# A helical minibinder against a Fido domain protein

The target is a Fido domain-containing protein from an unclassified Candidatus Peregrinibacteria organism, and the starting design is a 74-residue minibinder with three helices.

Target sequence: MWWWQRGESEVSDYNVTYSKRVYKDAHVMAAYPASSLITDQEFCKALGHIQGEFLAIHPFREGNARTIKLVTNLIAVQTGRLPLAYDSSDEGRNRYIEAAKAAMLKEYDLMIALVKGALNASRPS

Starting design: QYSAETFDEELEEIASDLSDDELIFMLEGLIDILEKMIKQAKKSSGSSSKRAEKLSSYHKKVKKYLKEVKKRRQ

Folding the sequences together gives this model.
């Protein structure tokens, strides 16, 4: 029948495949060295693309958003920024879901805007 | 700054969502990511050494946790 039905029951095989895809996303971060993320605009663009690609891969049944948000916070640390303050409200969660859906169609502007909002919210006013 | 306590808290929240197999996969992915970040930070000037140390501490924590998860699954 379907291949991914067996994949859910054989999580380790799909985890190996998704681990290779996560490794590819780490190579995307190698294409975005810390020196290329100096400006906030560059930073937000890179994180929107990285986050959108990871969510499109969807390697886990649950926890995909929390996982990639942790990775974006590691990138923030690497570039000398504070951890990003993502909007945890119901409306924020809905906007995040819509941004993830757009990223599946290779449209990253919504995710980039979300990262920009989280970056702005992380800073004292 | 992104403290060690904050990192541990977020990792525990992620772990609560994942099966042990998924958690192993996620932790292995984080290790790969952290190794690339550390290598890149070490190639930069000494001004990034504090960030490289922080990333290295996260790397050690993730590796230790991965060993524990693998051990309890057996």
């Amino acid at each position: 029948m379907w291949w991914w039905q067996r994949g859910e029951s054989e999580v380790s095989d799909y985890n190996v495949t998704y681990s290779k895809r996560v490794y590819k996303d780490a190579h995307v971060m190698a294409a975005y060295p810390a020196s290329s993320l100096i400006t906030d605009q560059e930073f937000c663009k890179a994180l929107g693309h990285i986050q959108g690609e990871f969510l499109a891969i969807h390697p886990f049944r649950e926890g995909n958003a929390r996982t990639i948000k942790l990775v974006t916070n590691l990138i923030a640390v690497q570039t000398g920024r504070l951890p990003l303050a993502y909007d945890s409200s119901d409306e924020g969660r809905n906007r995040y879901i819509e941004a993830a859906k757009a990223a599946m169609l290779k449209e990253y502007d919504l995710m980039i805007a979300l990262v920009k909002g989280a970056l702005n919210a992380s800073r004292p006013s | 700054q992104y403290s060690a306590e904050t990192f541990d808290e977020e990792l525990e929240e992620i772990a609560s969502d994942l099966s042990d197999d998924e958690l192993i996969f996620m932790l292995e992915g984080l290790i790969d990511i952290l190794e690339k970040m550390i290598k890149q930070a070490k190639k930069s000037s000494g001004s990034s050494s504090k960030r490289a140390e922080k990333l290295s501490s996260y790397h050690k924590k993730v590796k230790k946790y991965l060993k524990e998860v693998k051990k309890r699954r057996q």

The binder's first helix lies along target Arg66, Thr67 and Leu70. The following loop and the start of the second helix cover the target loop carrying Phe60 and Arg61. The rest of the second helix and the third meet target Leu74, Val77 and Gln78.

All structures and effects here are computed, with none measured by experiment. Each step makes one or more replacements in the binder and is compared with the running best.

## The first two helices and their connecting loop

Step 1 combines Glu10 to Lys, Ile14 to Leu, Glu22 to Met and Ile33 to Met, and the predicted effect is strongly negative. No reliable pose emerges, so the starting design stays. Originally, Glu10 and Ile14 rest on target Leu70, Glu22 pairs with target Arg61, and Ile33 meets target Val71. Removing two acids near the target's arginines may be costly, but no single replacement can be blamed.

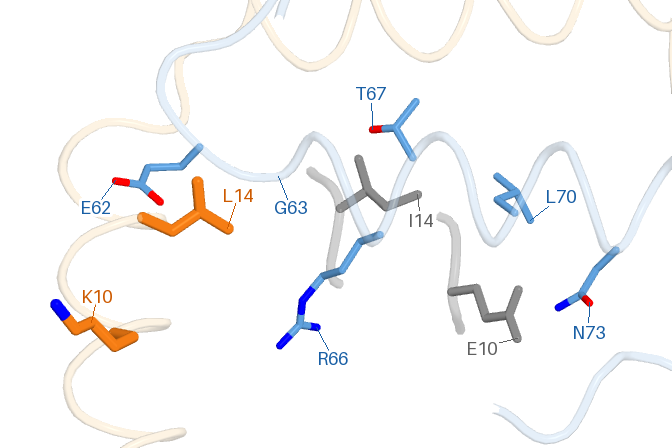
Ile14 to Leu and Glu10 to Lys, laid onto the earlier pose near target Arg66, Thr67 and Leu70, with old side chains gray, new ones orange and target residues blue. In every panel, a dashed line is a polar contact in that particular model; the text counts only contacts that most of the models share.

Step 2, Ser19 to Asp, is expected to help. The serine has no consistent partner, whereas the aspartate forms a salt bridge with target Arg61, a plausible source of the gain. Binder Ile33 also picks up target Tyr23, while binder Leu30 loosens from target Leu70. This becomes the running best.

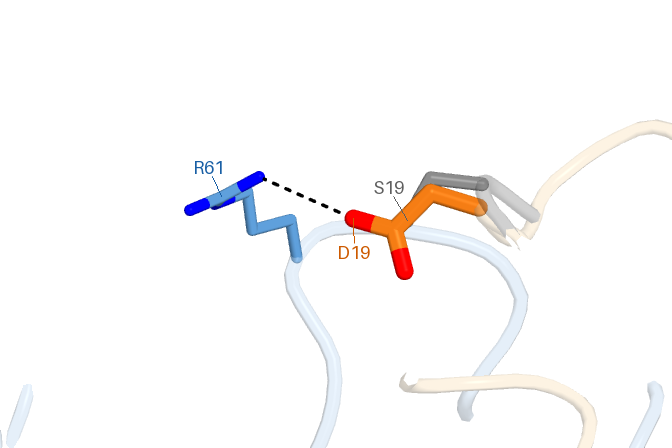
Ser19 to Asp beside target Arg61.

## The N-terminus and the far end of the second helix

In step 3, Gln1 to Ser, predicted affinity is higher. The glutamine makes no lasting contact, the serine only grazes target Leu82 and Pro83, and binder Leu55 loses target Val77. These contacts do not explain the gain. Ser1 is carried forward.

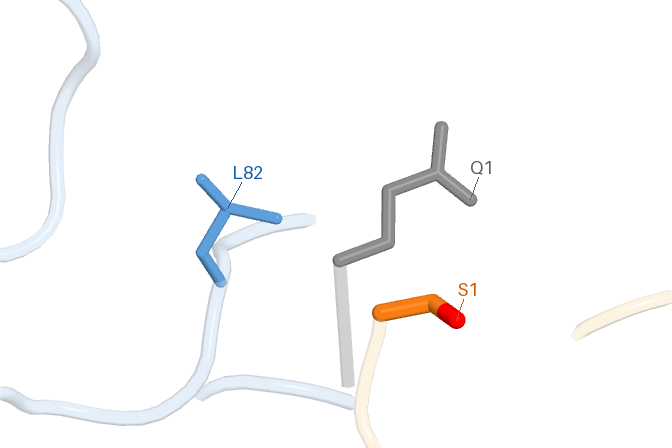
Gln1 to Ser near target Leu82.

Step 4 brings Asp32 to Glu, Gln40 to Asp, Ala41 to Val and Ser48 to Lys, and the predicted effect is positive. Asp40 hydrogen bonds to target Gln78, which Gln40 only brushes in the preceding design, and Val41 packs against the same residue, where alanine had no stable contact. Position 32 stays marginal and position 48 has no regular partner. A closer fit around target Gln78 may account for the gain, though no replacement is isolated. All four enter the running best.

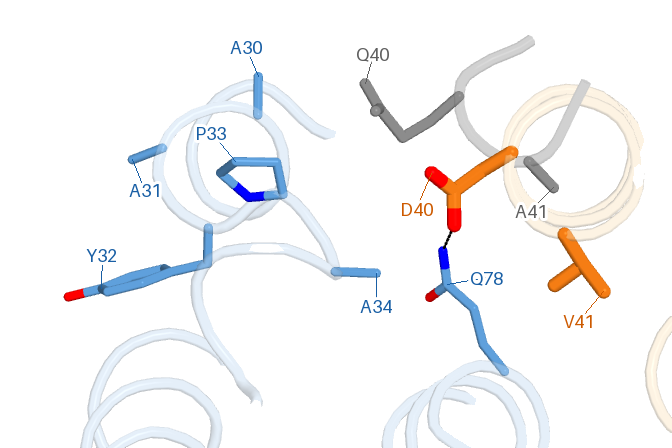
Gln40 to Asp and Ala41 to Val near target Pro33 and Gln78.

## The central hydrophobic face

Step 5 tries Ile14 to Val, Asp17 to Ala, Met26 to Val and Met37 to Ile, and predicted affinity is about unchanged. Val14 keeps the isoleucine's partners, Ala17 still meets target Glu62, Val26 still covers target Phe60, and Ile37 holds target Leu74 and Gln78. Binder Asp19 and Glu22 lose their polar links to target Arg61, while the first helix gains hydrogen bonds to target Arg66 and Asn73. These shifts may cancel. The running best stays.

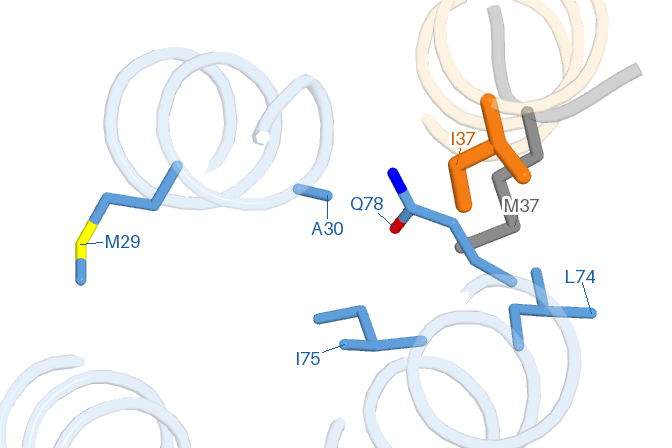
Met37 to Ile among target Ala30, Leu74, Ile75 and Gln78.

Step 6 makes Ile14 to Val alone, with a neutral predicted effect. Valine keeps target Arg66 and Thr67 but no longer reaches Leu70. A shorter side chain with the same branching seems sufficient, but it is not adopted.

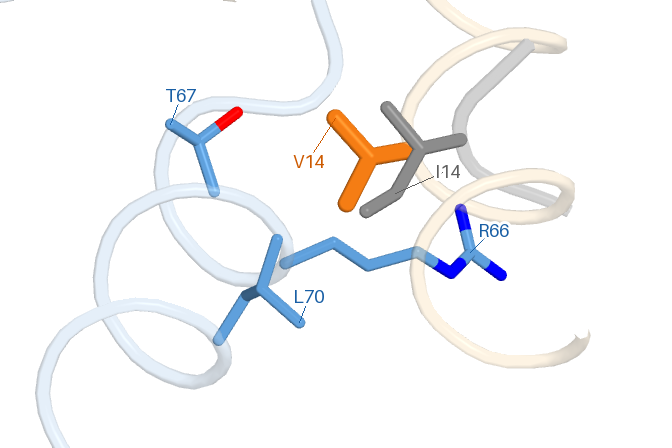
Ile14 to Val against target Arg66, Thr67 and Leu70.

Step 7 joins Tyr2 to Met, Ile14 to Val, Phe25 to Val and Met26 to Val, and is expected neither to help nor to hurt. Met2 gives up the tyrosine's contacts with target Leu70, Asn73 and Pro83, and Val14 retains only target Arg66. Both Val25 and Val26 still cover target Phe60, suggesting that smaller nonpolar groups can serve there. None is kept.

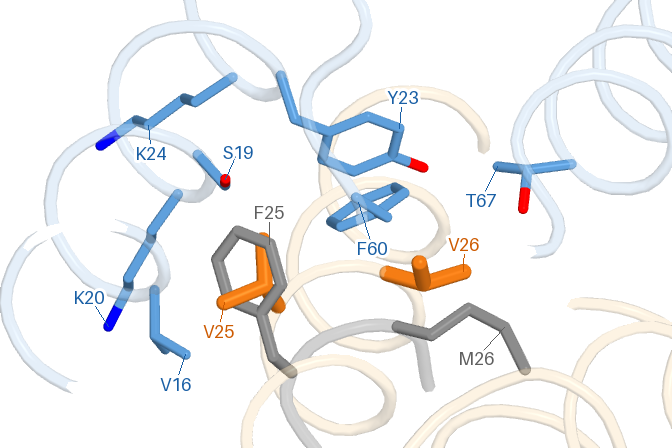
Phe25 to Val and Met26 to Val near target Lys20, Tyr23 and Phe60.

## Side chains around the hydrophobic face

For step 8, Glu13 to Arg, predicted affinity holds level. A salt bridge with target Arg66 gives way to two neighboring positive charges, although the side chains still pack together. The pair may be exposed enough for water to screen it. Glu13 stays.

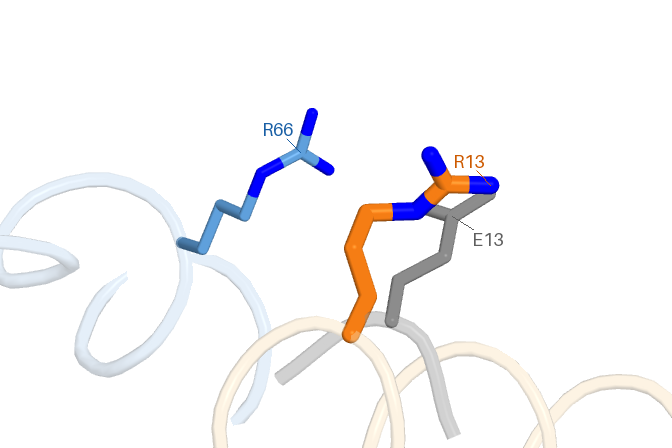
Glu13 to Arg beside target Arg66.

The predicted effect of step 9, Lys54 to Tyr, is neutral. Either side chain offers a carbon surface to target Val77. The salt bridge from binder Asp19 to target Arg61 also drops out at no evident cost, which tempers the explanation for step 2. Lys54 is retained.

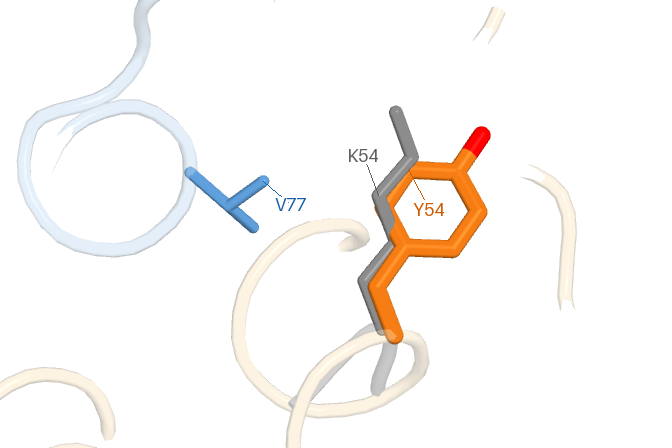
Lys54 to Tyr against target Val77.

Step 10 isolates Met37 to Ile and leaves predicted affinity much the same. Isoleucine keeps target Leu74 and Gln78 but loses Ile75, so that extra reach appears dispensable. The running best keeps methionine.

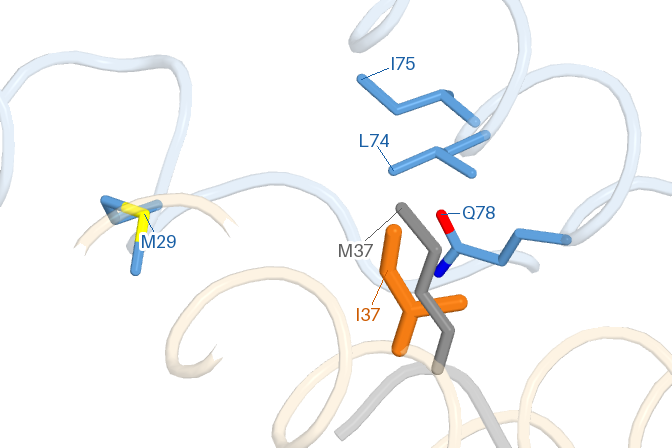
Met37 to Ile near target Leu74, Ile75 and Gln78.

Step 11, Phe25 to Tyr, is expected to make little difference. The ring leaves target Lys20 and Phe60 for target Tyr18, Ser19 and Val22, and gains a hydrogen bond to the backbone of that serine. One set of contacts apparently substitutes for the other, and Phe25 stays.

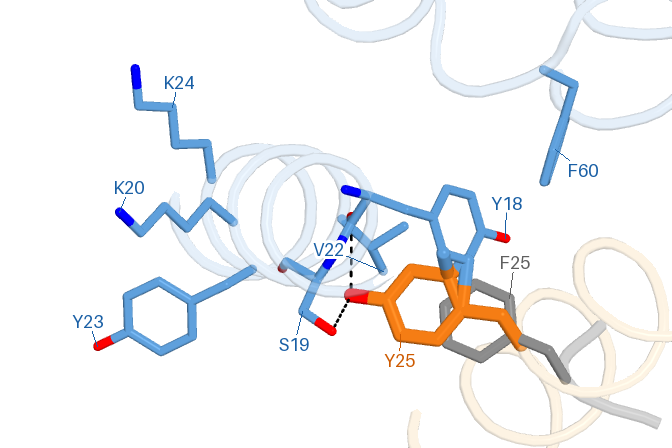
Phe25 to Tyr among target Tyr18, Ser19, Lys20, Val22 and Phe60.

## Around target Leu70 and Phe60

Step 12 combines Ile14 to Leu, Glu22 to Asp, Leu30 to Ala and Asp40 to Pro, and predicted affinity is far lower. The complex has no dependable pose, and the set is dropped. Aspartate may be too short for the glutamate's contacts with target Phe60 and Arg61, alanine may leave a cavity, and proline can distort a helix. Leu14 also appears in step 1, but is never tested alone.

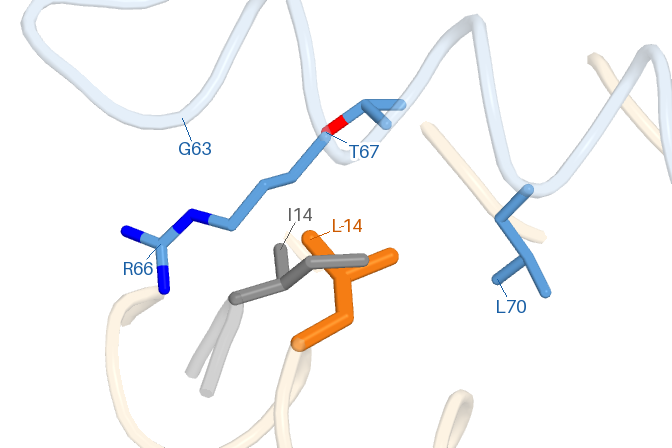
Ile14 to Leu near target Arg66, Thr67 and Leu70.

Step 13, with Tyr2 to Phe, Phe7 to His, Ile14 to Val and Glu32 to Leu, is expected to hurt badly. No credible pose is found, so the running best stands. Val14 is tolerated alone, which points toward the others or their combination. One candidate is the polar histidine replacing a phenyl ring that rests on target Leu70.

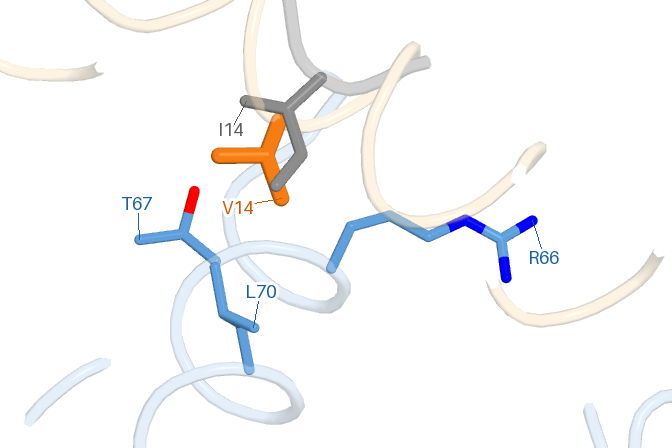
Ile14 to Val beside target Arg66, Thr67 and Leu70.

With Tyr2 to Val in step 14, predicted affinity is essentially unchanged. Valine keeps target Pro83 while losing Leu70 and Asn73. As in step 7, the tyrosine's broad contact seems to contribute little. The replacement is not carried forward.

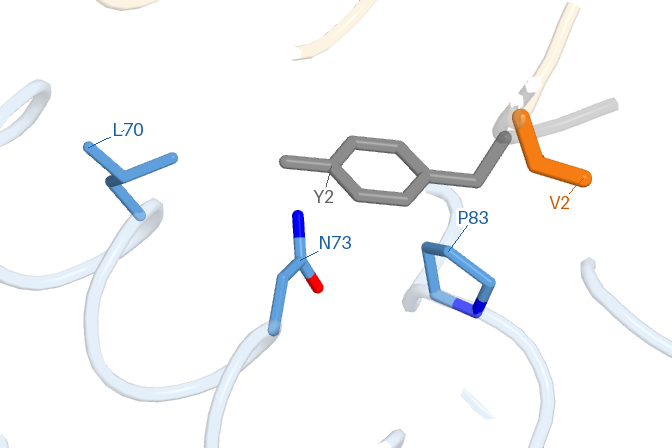
Tyr2 to Val near target Leu70, Asn73 and Pro83.

Step 15 is Glu22 to Gln, and the predicted effect is negative. Glutamate packs on target Phe60 and hydrogen bonds to the backbone of target Arg61, while glutamine only skims both. Binder Glu13 also loses its salt bridge. Since the two side chains are similar in size, charge probably matters here; the hydrogen bond alone is an incomplete explanation, as step 5 loses it without a net penalty. Glu22 stays.

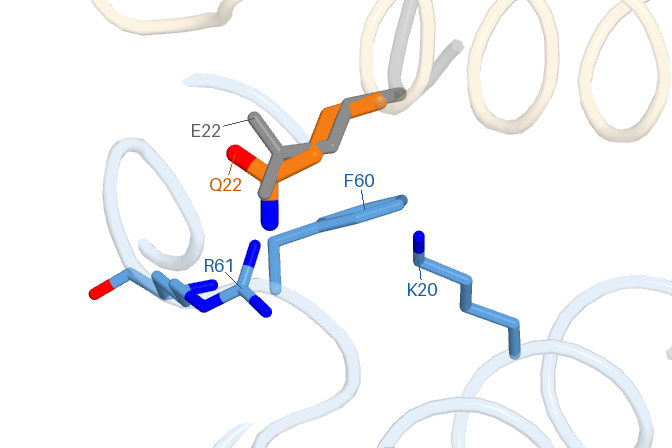
Glu22 to Gln beside target Phe60 and Arg61.

In step 16, Leu11 to Ser, predicted affinity falls much lower. The leucine makes only glancing contact with target Leu70, yet the serine variant has no reliable pose. Direct contact does not explain this. Leu11 may instead support the binder's own core and position the first helix, and it is retained.

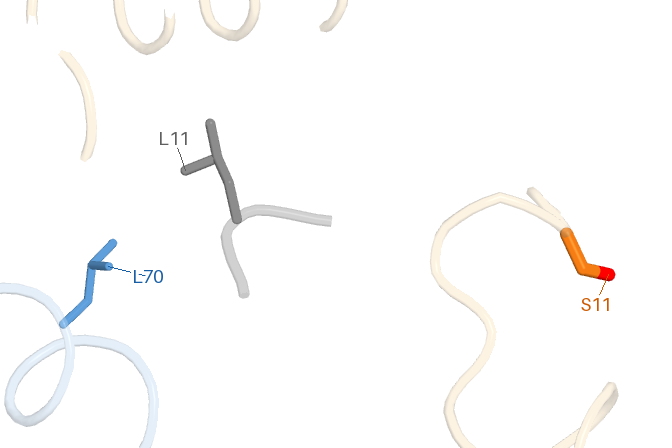
Leu11 to Ser, laid onto the earlier pose near target Leu70.

## From target Gln78 back to the Arg61 loop

Step 17, Arg51 to Tyr, is expected to hurt. Both residues lie against target Gly80, but only arginine hydrogen bonds to the backbone of target Gln78. A positive donor suits the exposed carbonyls at the end of a helix, which may be what tyrosine fails to supply. Arg51 stays.

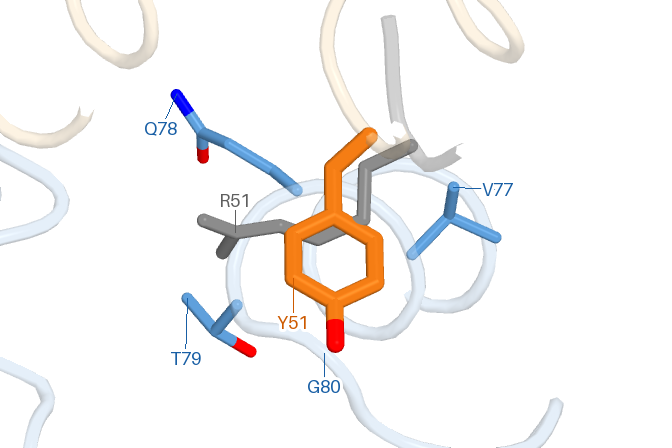
Arg51 to Tyr near target Gln78 and Gly80.

Step 18 makes Ile14 to Asp, Phe25 to Leu, Leu30 to Ile and Val41 to Asn, with a strongly negative predicted effect. The binder adopts a different pose. Asp14 and Asn41 have no stable partners, Leu25 leaves target Phe60 and grazes target Tyr14, and Ile30 meets target Leu74. Putting polar groups at two packing positions is a plausible cause, though neither is isolated. The set is discarded.

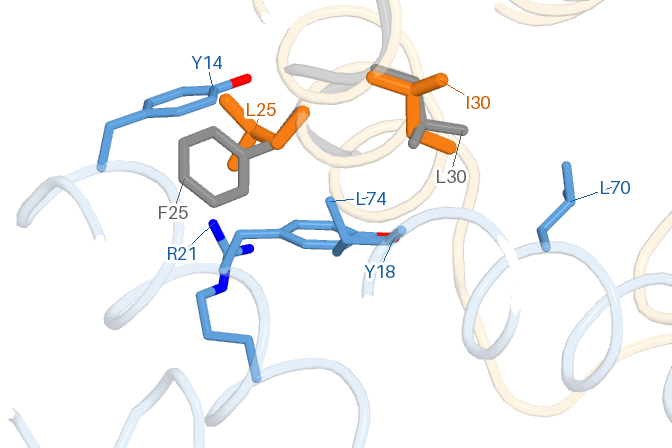
Phe25 to Leu and Leu30 to Ile, with the old binder laid onto the new pose, near target Tyr14, Leu70 and Leu74.

After Glu22 to Tyr in step 19, predicted affinity is far lower. No trustworthy pose remains. Tyrosine removes the charge, as glutamine does, and adds a bulky ring that may not fit against target Phe60 and Arg61. Glu22 is kept.

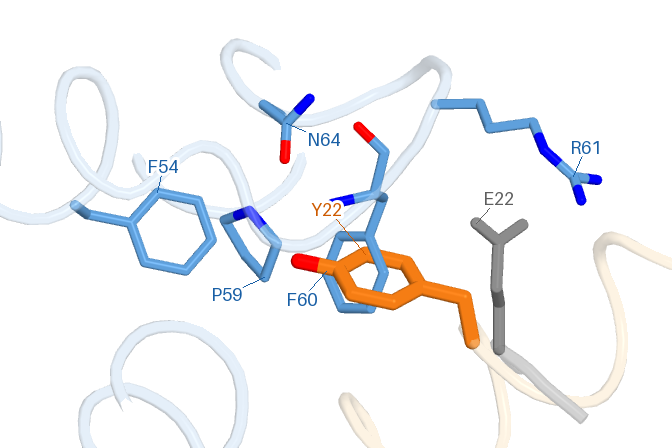
Glu22 to Tyr, laid onto the earlier pose near target Phe60, Arg61 and Asn64.

## The resulting design and what the target favors

The overall best is the design from step 4, carrying Gln1 to Ser, Ser19 to Asp, Asp32 to Glu, Gln40 to Asp, Ala41 to Val and Ser48 to Lys. Its predicted affinity is far higher than the starting design's, and its interface is modelled with confidence.

Final design: SYSAETFDEELEEIASDLDDDELIFMLEGLIEILEKMIKDVKKSSGSKSKRAEKLSSYHKKVKKYLKEVKKRRQ

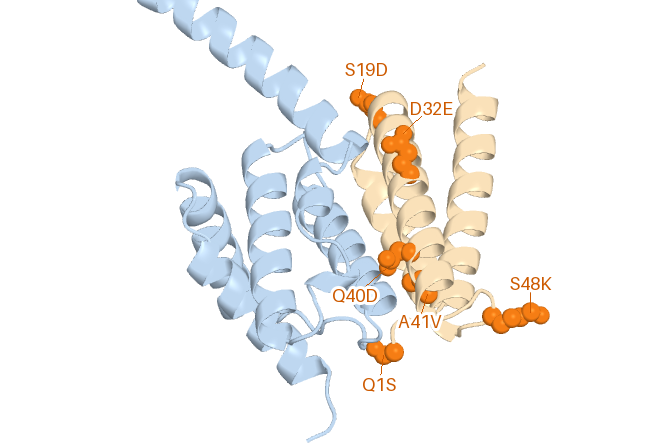
The whole final complex, with the target pale blue, the binder pale orange and side chains that differ from the start as orange spheres.

The predictions favor a nonpolar face with polar anchors at either end. Binder Phe7 and Ile14 cover target Leu70; Leu18, Phe25 and Met26 cover target Phe60; and Ile33, Leu34, Met37 and Tyr58 follow target Val71 and Leu74. At the target's Arg61 loop, the predictions favor glutamate at binder position 22 and aspartate at 19. Around target Gln78, they favor arginine at binder position 51, with Asp40 and Val41 supported only as part of a group.

Binder positions 2, 13, 25, 37 and 54 accept some variation without predicted gain, and position 14 accepts valine. The clearest things to avoid are glutamine or tyrosine at 22, tyrosine at 51 and serine in place of Leu11. Leucine or aspartate at 14, histidine at 7 and proline at 40 also warrant caution, although each appears only alongside other replacements in designs with much lower predicted affinity.